The surface covered by this antibody Fv lay mostly on the strands of its target, Pro-resilin-like 113 from Pleocyemata. It mixed hydrophobic and charged side chains and ended in an arginine tail.

Target: MIAPAAYEYQYGVLDDESGNDFGHEESRNDQATSGRYYVLLPDGRVQTVLYSVNGEEGFVADVSYARRR

Starting design: VH: QVQLQESGPGLVKPSETLSLTCTVSGYSDPLFSFEGWIRQPPGKGLEWIGSILSDESTEYNPSLKTRVTISVDTSKNQFSLKLSSVTAADTAVYYCARVDFYPDESRGRSLTAKYIWGQGTMVTVSS VL: QSALTQPPSASGSPGQSVTISCTGTSSDVRLIDYVSWYQQHPGKAPKLMIYEVSKRPSGVPDRFSGSKSGNTASLTVSGLQAEDEADYYCSSLKGVGTMVFGGGTKLTVL

Predicted complex (target, then binder):
Amino acid sequence: MIAPAAYEYQYGVLDDESGNDFGHEESRNDQATSGRYYVLLPDGRVQTVLYSVNGEEGFVADVSYARRR
Amino acid sequence: QVQLQESGPGLVKPSETLSLTCTVSGYSDPLFSFEGWIRQPPGKGLEWIGSILSDESTEYNPSLKTRVTISVDTSKNQFSLKLSSVTAADTAVYYCARVDFYPDESRGRSLTAKYIWGQGTMVTVSS
Amino acid sequence: QSALTQPPSASGSPGQSVTISCTGTSSDVRLIDYVSWYQQHPGKAPKLMIYEVSKRPSGVPDRFSGSKSGNTASLTVSGLQAEDEADYYCSSLKGVGTMVFGGGTKLTVL
């Protein structure tokens, strides 16, 4: 008998020298995984991705963009 | 902190265009933000109308999309709603709103959203 | 059409606890992972009570709490008081720039 998977994590980087700025969080409860991340793109846009994974739908994501302030 | 205030006519005739302006005051320093409009007919629930993002791209509620235009005037710190061909069904309290997104350092820079709402303005569609 | 479903009403007596549910479609668990809850008294704008499922803004009493299980987010109001009689809406952001609201729940304090 295998215990259901359950976890959550977050990580990110802000580094002025390289210009990197991103953040990511994810959680899973048994068969359903969902998460969100953003990344500052070189052109000044911020890409935000909301995603989920479950057995029936597979991977689904919403991708959106906004200009950094 | 940011504050929002709706302005515009409280009475609009059927078939005409409902036009509202939201004035943005105060200061915030989010990573990015979007602004938008929500309405609530008397005795009914909240309905998202649409949003405009900082790159001026727009997202509209599919049920209203053919009649809605949202725009921004950055020189006046304002954004606006136009809803064409109104009927009595468009009578509602209209709210402007803004969502500011900040990285949360205590949670690995995952984004947190701060919601700012205007006070709301009643718009009646009547002859 | 709302992708978030709430019961139309809930009730409780003073001092008791009431839980209001907010259920996403089975295909969209992303909606409930980032749910916010608003309280609205008549004639007033909605007030944010809970964000990111379980976090309380400064100034909101700890008797308001949020949780999730499966495809359902929940708002629990404990120690119910007369002033808690209001409409409650769950809300989520489906991507940046799109807001989704539940249909609302009228909470009556008996």

Numbering is sequential along each chain. Binder residues are marked heavy or light, and unmarked residues are the target's. Every structure and binding effect was computed rather than measured.

The first candidate combined heavy F to L at position 32 and L to F at 111 with light Y to S at 34 and V to H at 96, and ranked lower than the start. Heavy F111 and light H96 added contacts, but heavy L32 lost the packing on V46, and light S34 the hydrogen bond to E25.

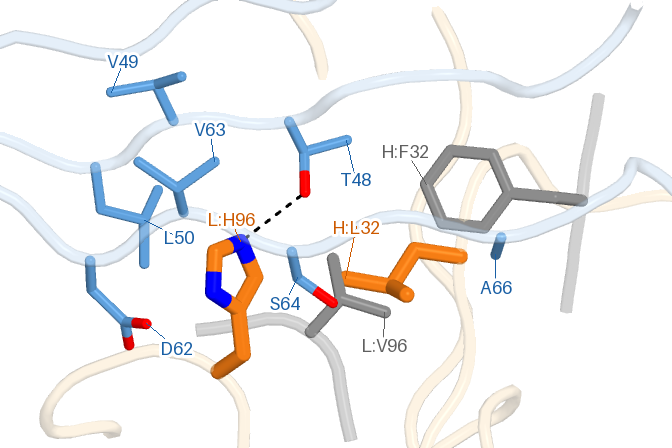
Light V to H at 96 and heavy F to L at 32 (old gray, new orange) beside target T48, D62 and A66 (blue). Each close-up shows one of several predicted models, with close polar atoms joined by dashes; the text counts only contacts that most of the models share.

Heavy G to E at position 108, with light D to Y at 28, was strongly disfavored by the calculation. The backbone hydrogen bond to G12 vanished and heavy R109 left G12 and V13, suggesting that the loop needed glycine's flexibility.

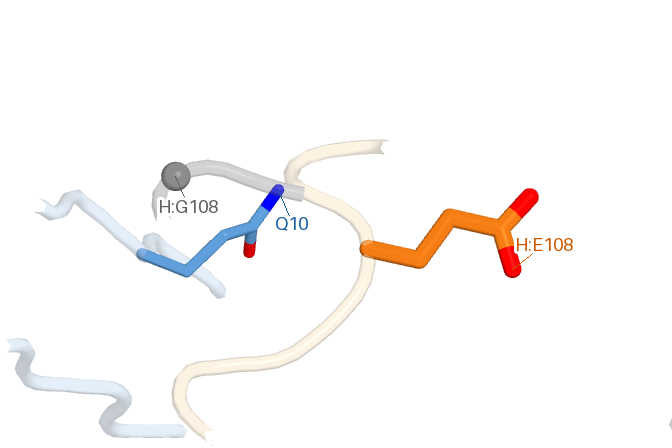
Heavy G to E at 108 near Q10, with the old binder overlaid on the new pose.

Replacing heavy P with G at position 30 and F with P at 32 was predicted to be very harmful. No reliable pose emerged, so lost phenylalanine packing on V46 and A66 was only a possible cause.

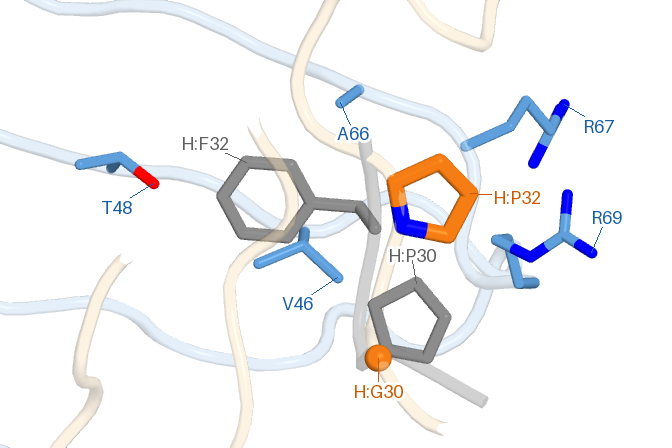
Heavy P to G at 30 and F to P at 32 on the earlier pose, near V46, A66 and R69.

Heavy P to K at position 103, R to P at 107 and R to H at 109, with light G to W at 95, ranked far lower. The complex was uncertain, but the replaced arginines had formed salt bridges to E25 and D21.

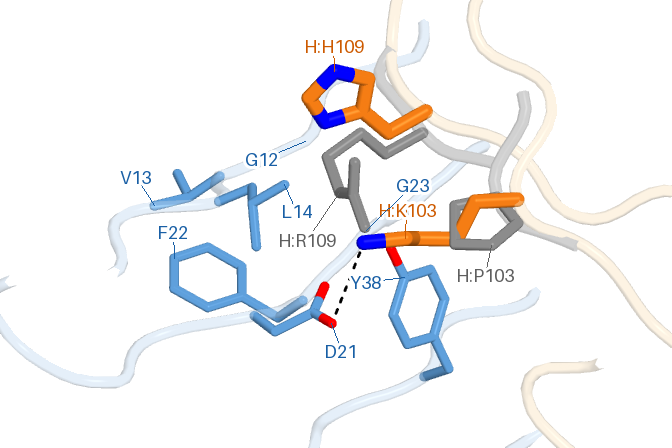
Heavy R to H at 109 and P to K at 103 near D21 and Y38.

Light V to I at position 29 and D to F at 33 were predicted to be helpful together, giving a new working design. The valine had only grazed the target, whereas isoleucine packed against L50, Y51 and D62. Phenylalanine traded a hydrogen bond to S34 for packing across S34, G35, R36 and L50. Both probably helped bury the hydrophobic L50.

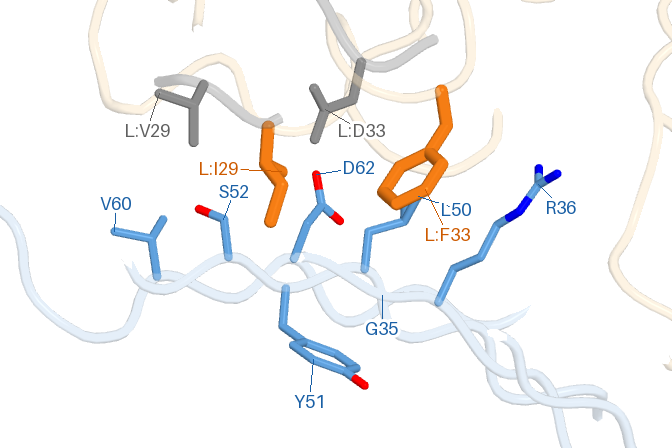
Light V to I at 29 and D to F at 33 around L50, with the old binder overlaid on the new pose.

Against that design, heavy F to M at position 32, S to Q at 110 and L to H at 111, with light G to D at 95, ranked much lower. Methionine preserved the packing and glutamine added hydrogen bonds, but histidine left Y38 and aspartate lost the backbone bond to D62, perhaps through charge repulsion.

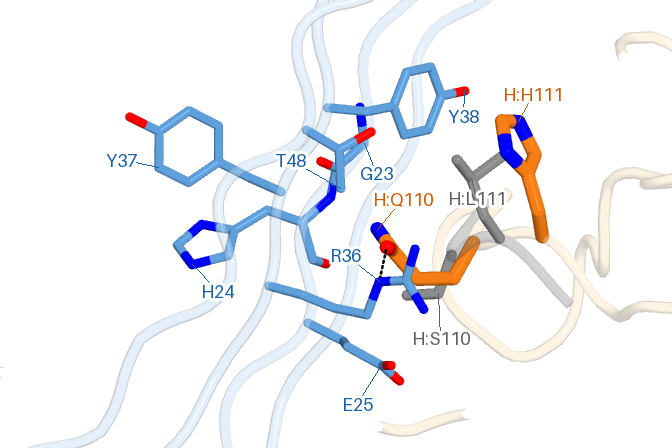
Heavy S to Q at 110 and L to H at 111 near R36 and Y38.

A much weaker binder was expected from heavy P to K at position 103 and S to R at 110, with light S to P at 26. New salt bridges reached D21 and E25, yet the lysine approached positive R68, heavy R107 lost E25, and proline gave up a hydrogen bond to E57.

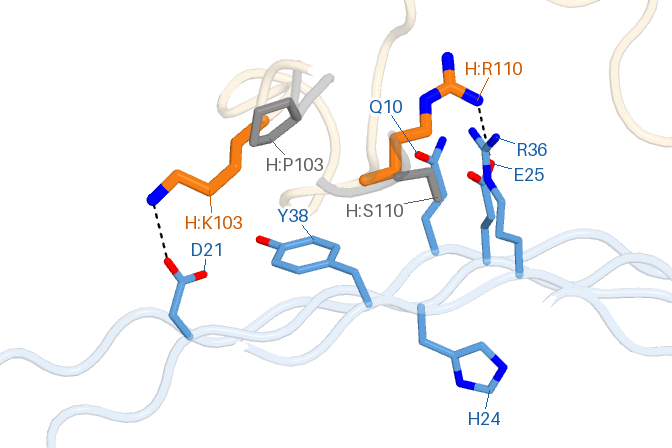
Heavy P to K at 103 and S to R at 110 near D21 and E25.

Heavy S to D at position 33 and D to E at 55, with light G to T at 97, ranked higher and entered the working design. Heavy D33 turned a hydrogen bond with R69 into a salt bridge. This seemed the likeliest benefit, since heavy E55 lost contact with R67 and light T97 only brushed the target.

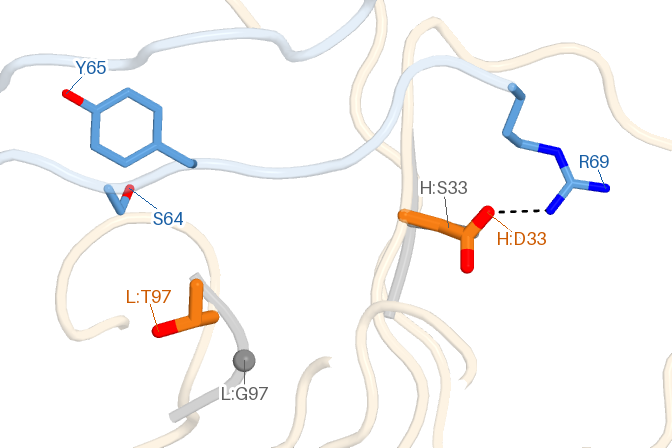
Heavy S to D at 33 and light G to T at 97 near R69, S64 and Y65.

With heavy L to Y at position 31 and R to Q at 109, the Fv was predicted to bind far worse. Tyrosine gained a hydrogen bond to D21 but left V46. Glutamine lost the arginine's D21 salt bridge, Y38 hydrogen bond and packing along G12 to L14.

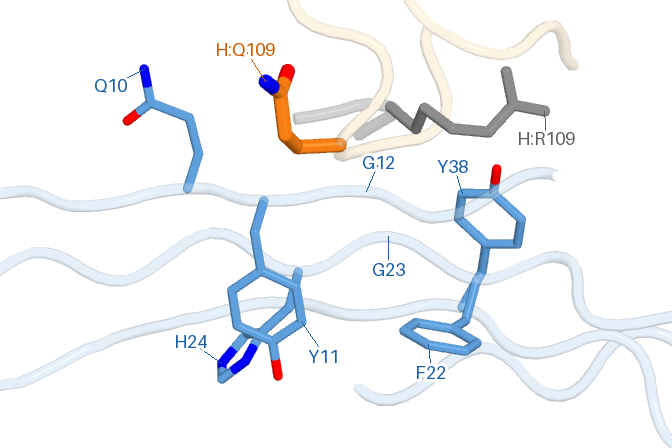
Heavy R to Q at 109 near Q10, Y11 and H24.

The calculation strongly disfavored heavy R to K at position 98 and G to T at 108, combined with light K to S at 94 and V to Q at 96. Easing the repulsion between heavy R98 and R69 apparently could not offset backbone bonds lost to H24 and S64.

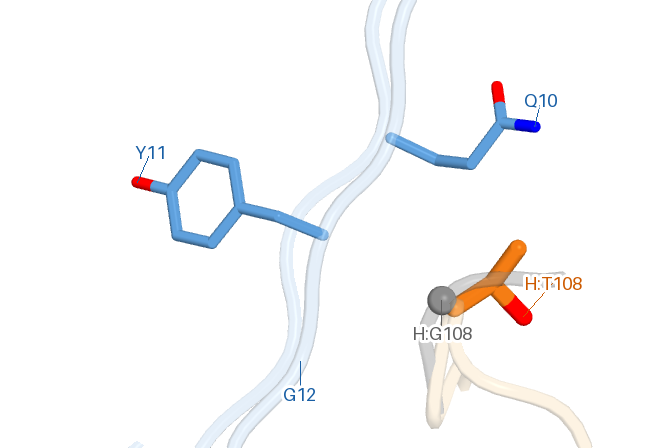
Heavy G to T at 108 near Q10, Y11 and G12.

Heavy P to S at position 30 and light S to N at 26 were predicted to be harmless, ranking about level, and were not kept. Serine exchanged packing against R69 for a backbone hydrogen bond, while light S26 had little contact to lose.

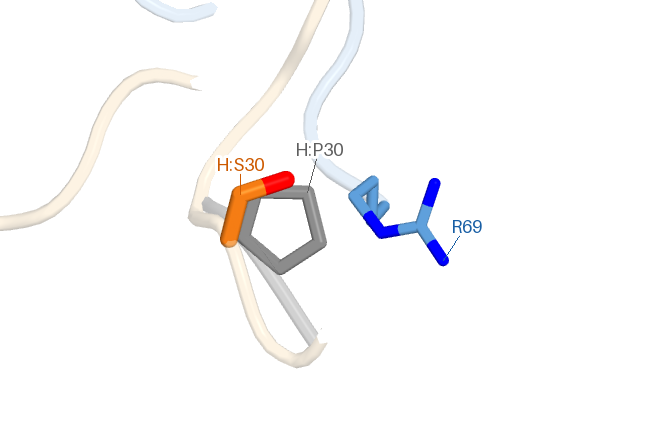
Heavy P to S at 30 beside R69.

Heavy R to Q at position 107, R to T at 109 and L to D at 111, with light F to E at 33, ranked far lower. No dependable pose resulted. Removing two salt bridges while making two hydrophobic residues acidic was a plausible cause.

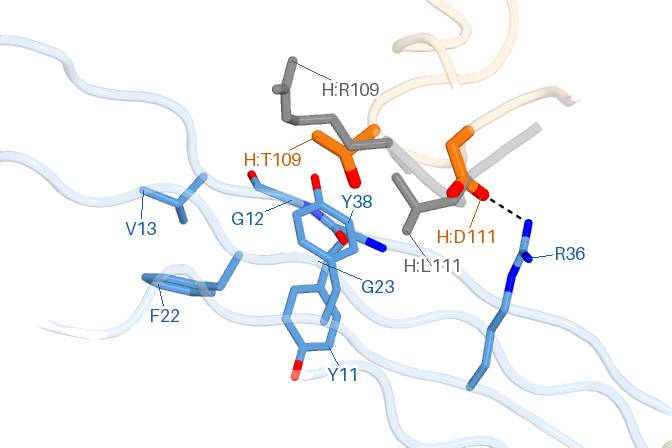
Heavy R to T at 109 and L to D at 111 near G12 and Y38.

Light I to W at position 32 and F back to D at 33 were expected to give a weaker binder. Tryptophan lost contact with S34, and aspartate kept only R36, again suggesting that covering L50 mattered.

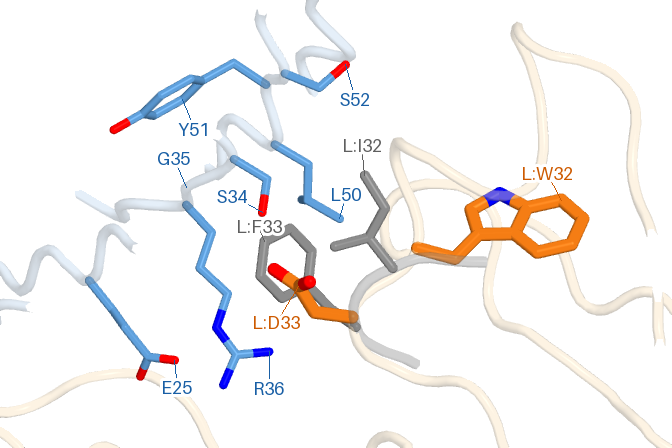
Light I to W at 32 and F to D at 33 near S34, R36 and L50.

Predicted binding was much worse with heavy L to N at position 31 and F to L at 32. The Fv could not be placed confidently. A polar side chain and a smaller one may have covered Y38, V46 and A66 poorly.

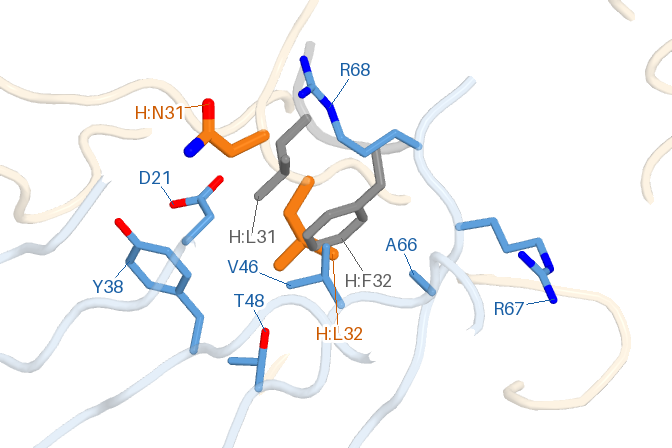
Heavy L to N at 31 and F to L at 32 near Y38, V46 and A66.

Heavy S to K at position 110, with light I to S at 29, ranked lower. Lysine gained a salt bridge to E25 as heavy R107 lost its own, and light S29 swapped L50 packing for a hydrogen bond to S52.

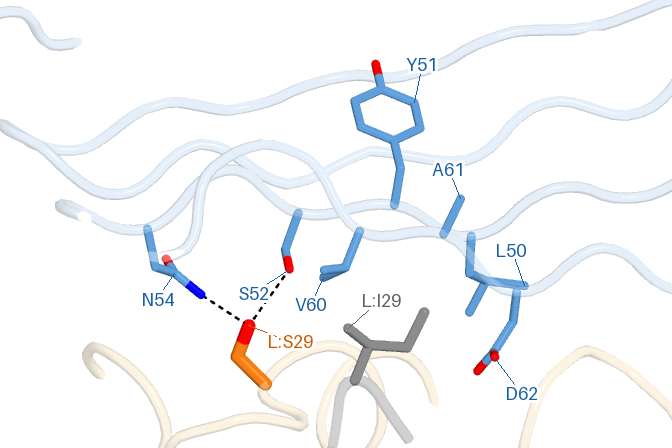
Light I to S at 29 near L50 and S52.

Heavy F to S at position 34, L to I at 53 and V to I at 99, with light V to M at 35, were favored by the calculation and carried forward. Only heavy I53 touched the target steadily, at A66 as before, so direct contacts did not explain the gain. The loops may have shifted, since heavy S54 and E56 gained a hydrogen bond and a salt bridge, respectively, to R67.

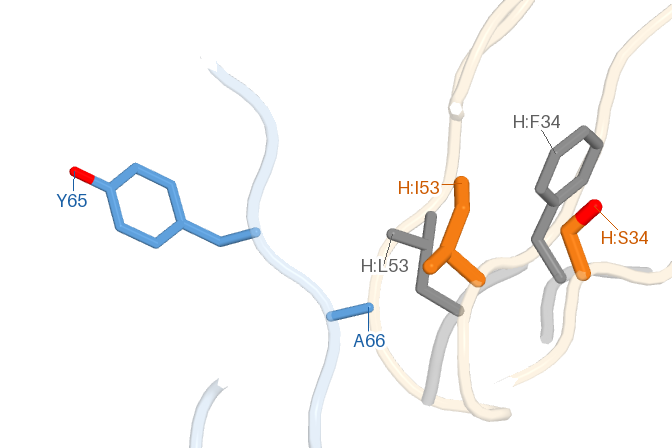
Heavy L to I at 53 and F to S at 34 with Y65 and A66.

A candidate with heavy G to Q at position 108, R to H at 109 and S to H at 110, plus light R to V at 30, was predicted to bind much worse. Salt bridges to D21 and D62 disappeared with the arginines, and the short valine no longer reached V60 or A61.

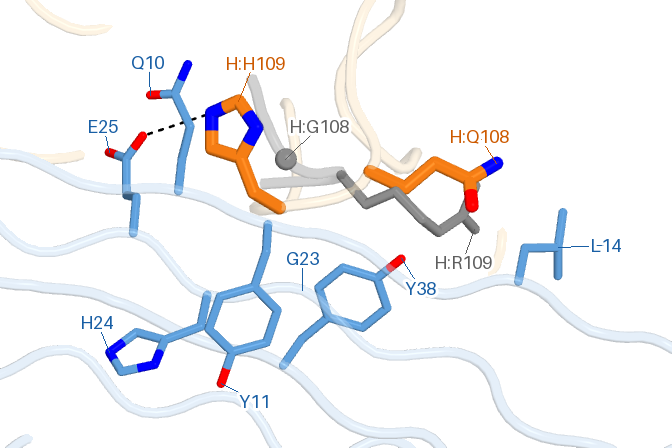
Heavy G to Q at 108 and R to H at 109 near L14, H24 and E25.

Heavy I to L at position 53, D to Q at 100 and G to T at 108 ranked lower. The first two kept their contact patterns, but threonine again lost the backbone bond to H24, and heavy R107 and S110 left E25, suggesting a displaced loop.

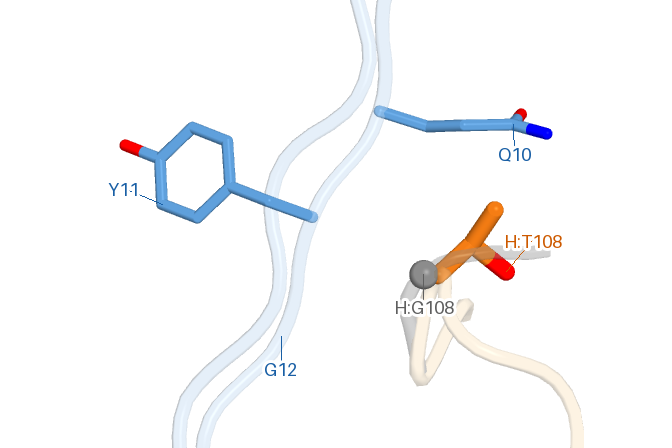
Heavy G to T at 108 beside Q10 and G12.

The best design thus carried heavy D33, S34, I53, E55 and I99 with light I29, F33, M35 and T97. It ranked far higher than the start, with a confidently predicted interface.

Final design: VH: QVQLQESGPGLVKPSETLSLTCTVSGYSDPLFDSEGWIRQPPGKGLEWIGSIISEESTEYNPSLKTRVTISVDTSKNQFSLKLSSVTAADTAVYYCARIDFYPDESRGRSLTAKYIWGQGTMVTVSS VL: QSALTQPPSASGSPGQSVTISCTGTSSDIRLIFYMSWYQQHPGKAPKLMIYEVSKRPSGVPDRFSGSKSGNTASLTVSGLQAEDEADYYCSSLKGVTTMVFGGGTKLTVL

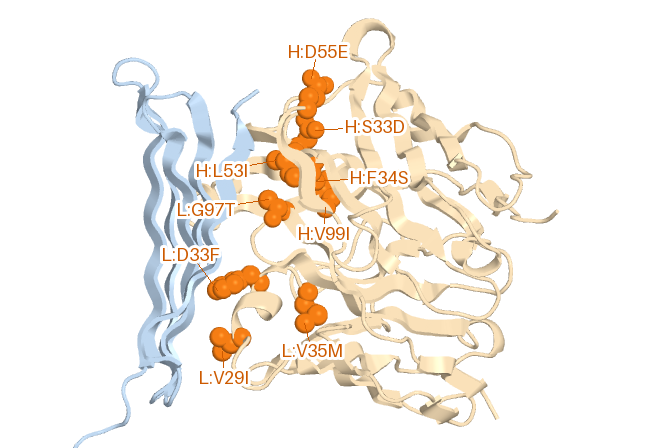
The final complex, with the target pale blue, the binder pale orange and the replaced side chains as orange spheres.

The predictions favored hydrophobic cover: heavy L31, F32 and L111 over Y38, V46 and A66, and light I29 and F33 in the loop facing L50. They also favored matched charges, with heavy R107, heavy R109 and light R30 meeting E25, D21 and D62, and acidic heavy D33 and E56 meeting the arginine tail. Heavy G108 and light V96 supplied backbone hydrogen bonds.

They disfavored candidates that enlarged heavy G108, replaced heavy R109, made the hydrophobic positions polar, or added a competing positive charge at heavy position 110. Because replacements always came in groups, each single-position preference remained an inference.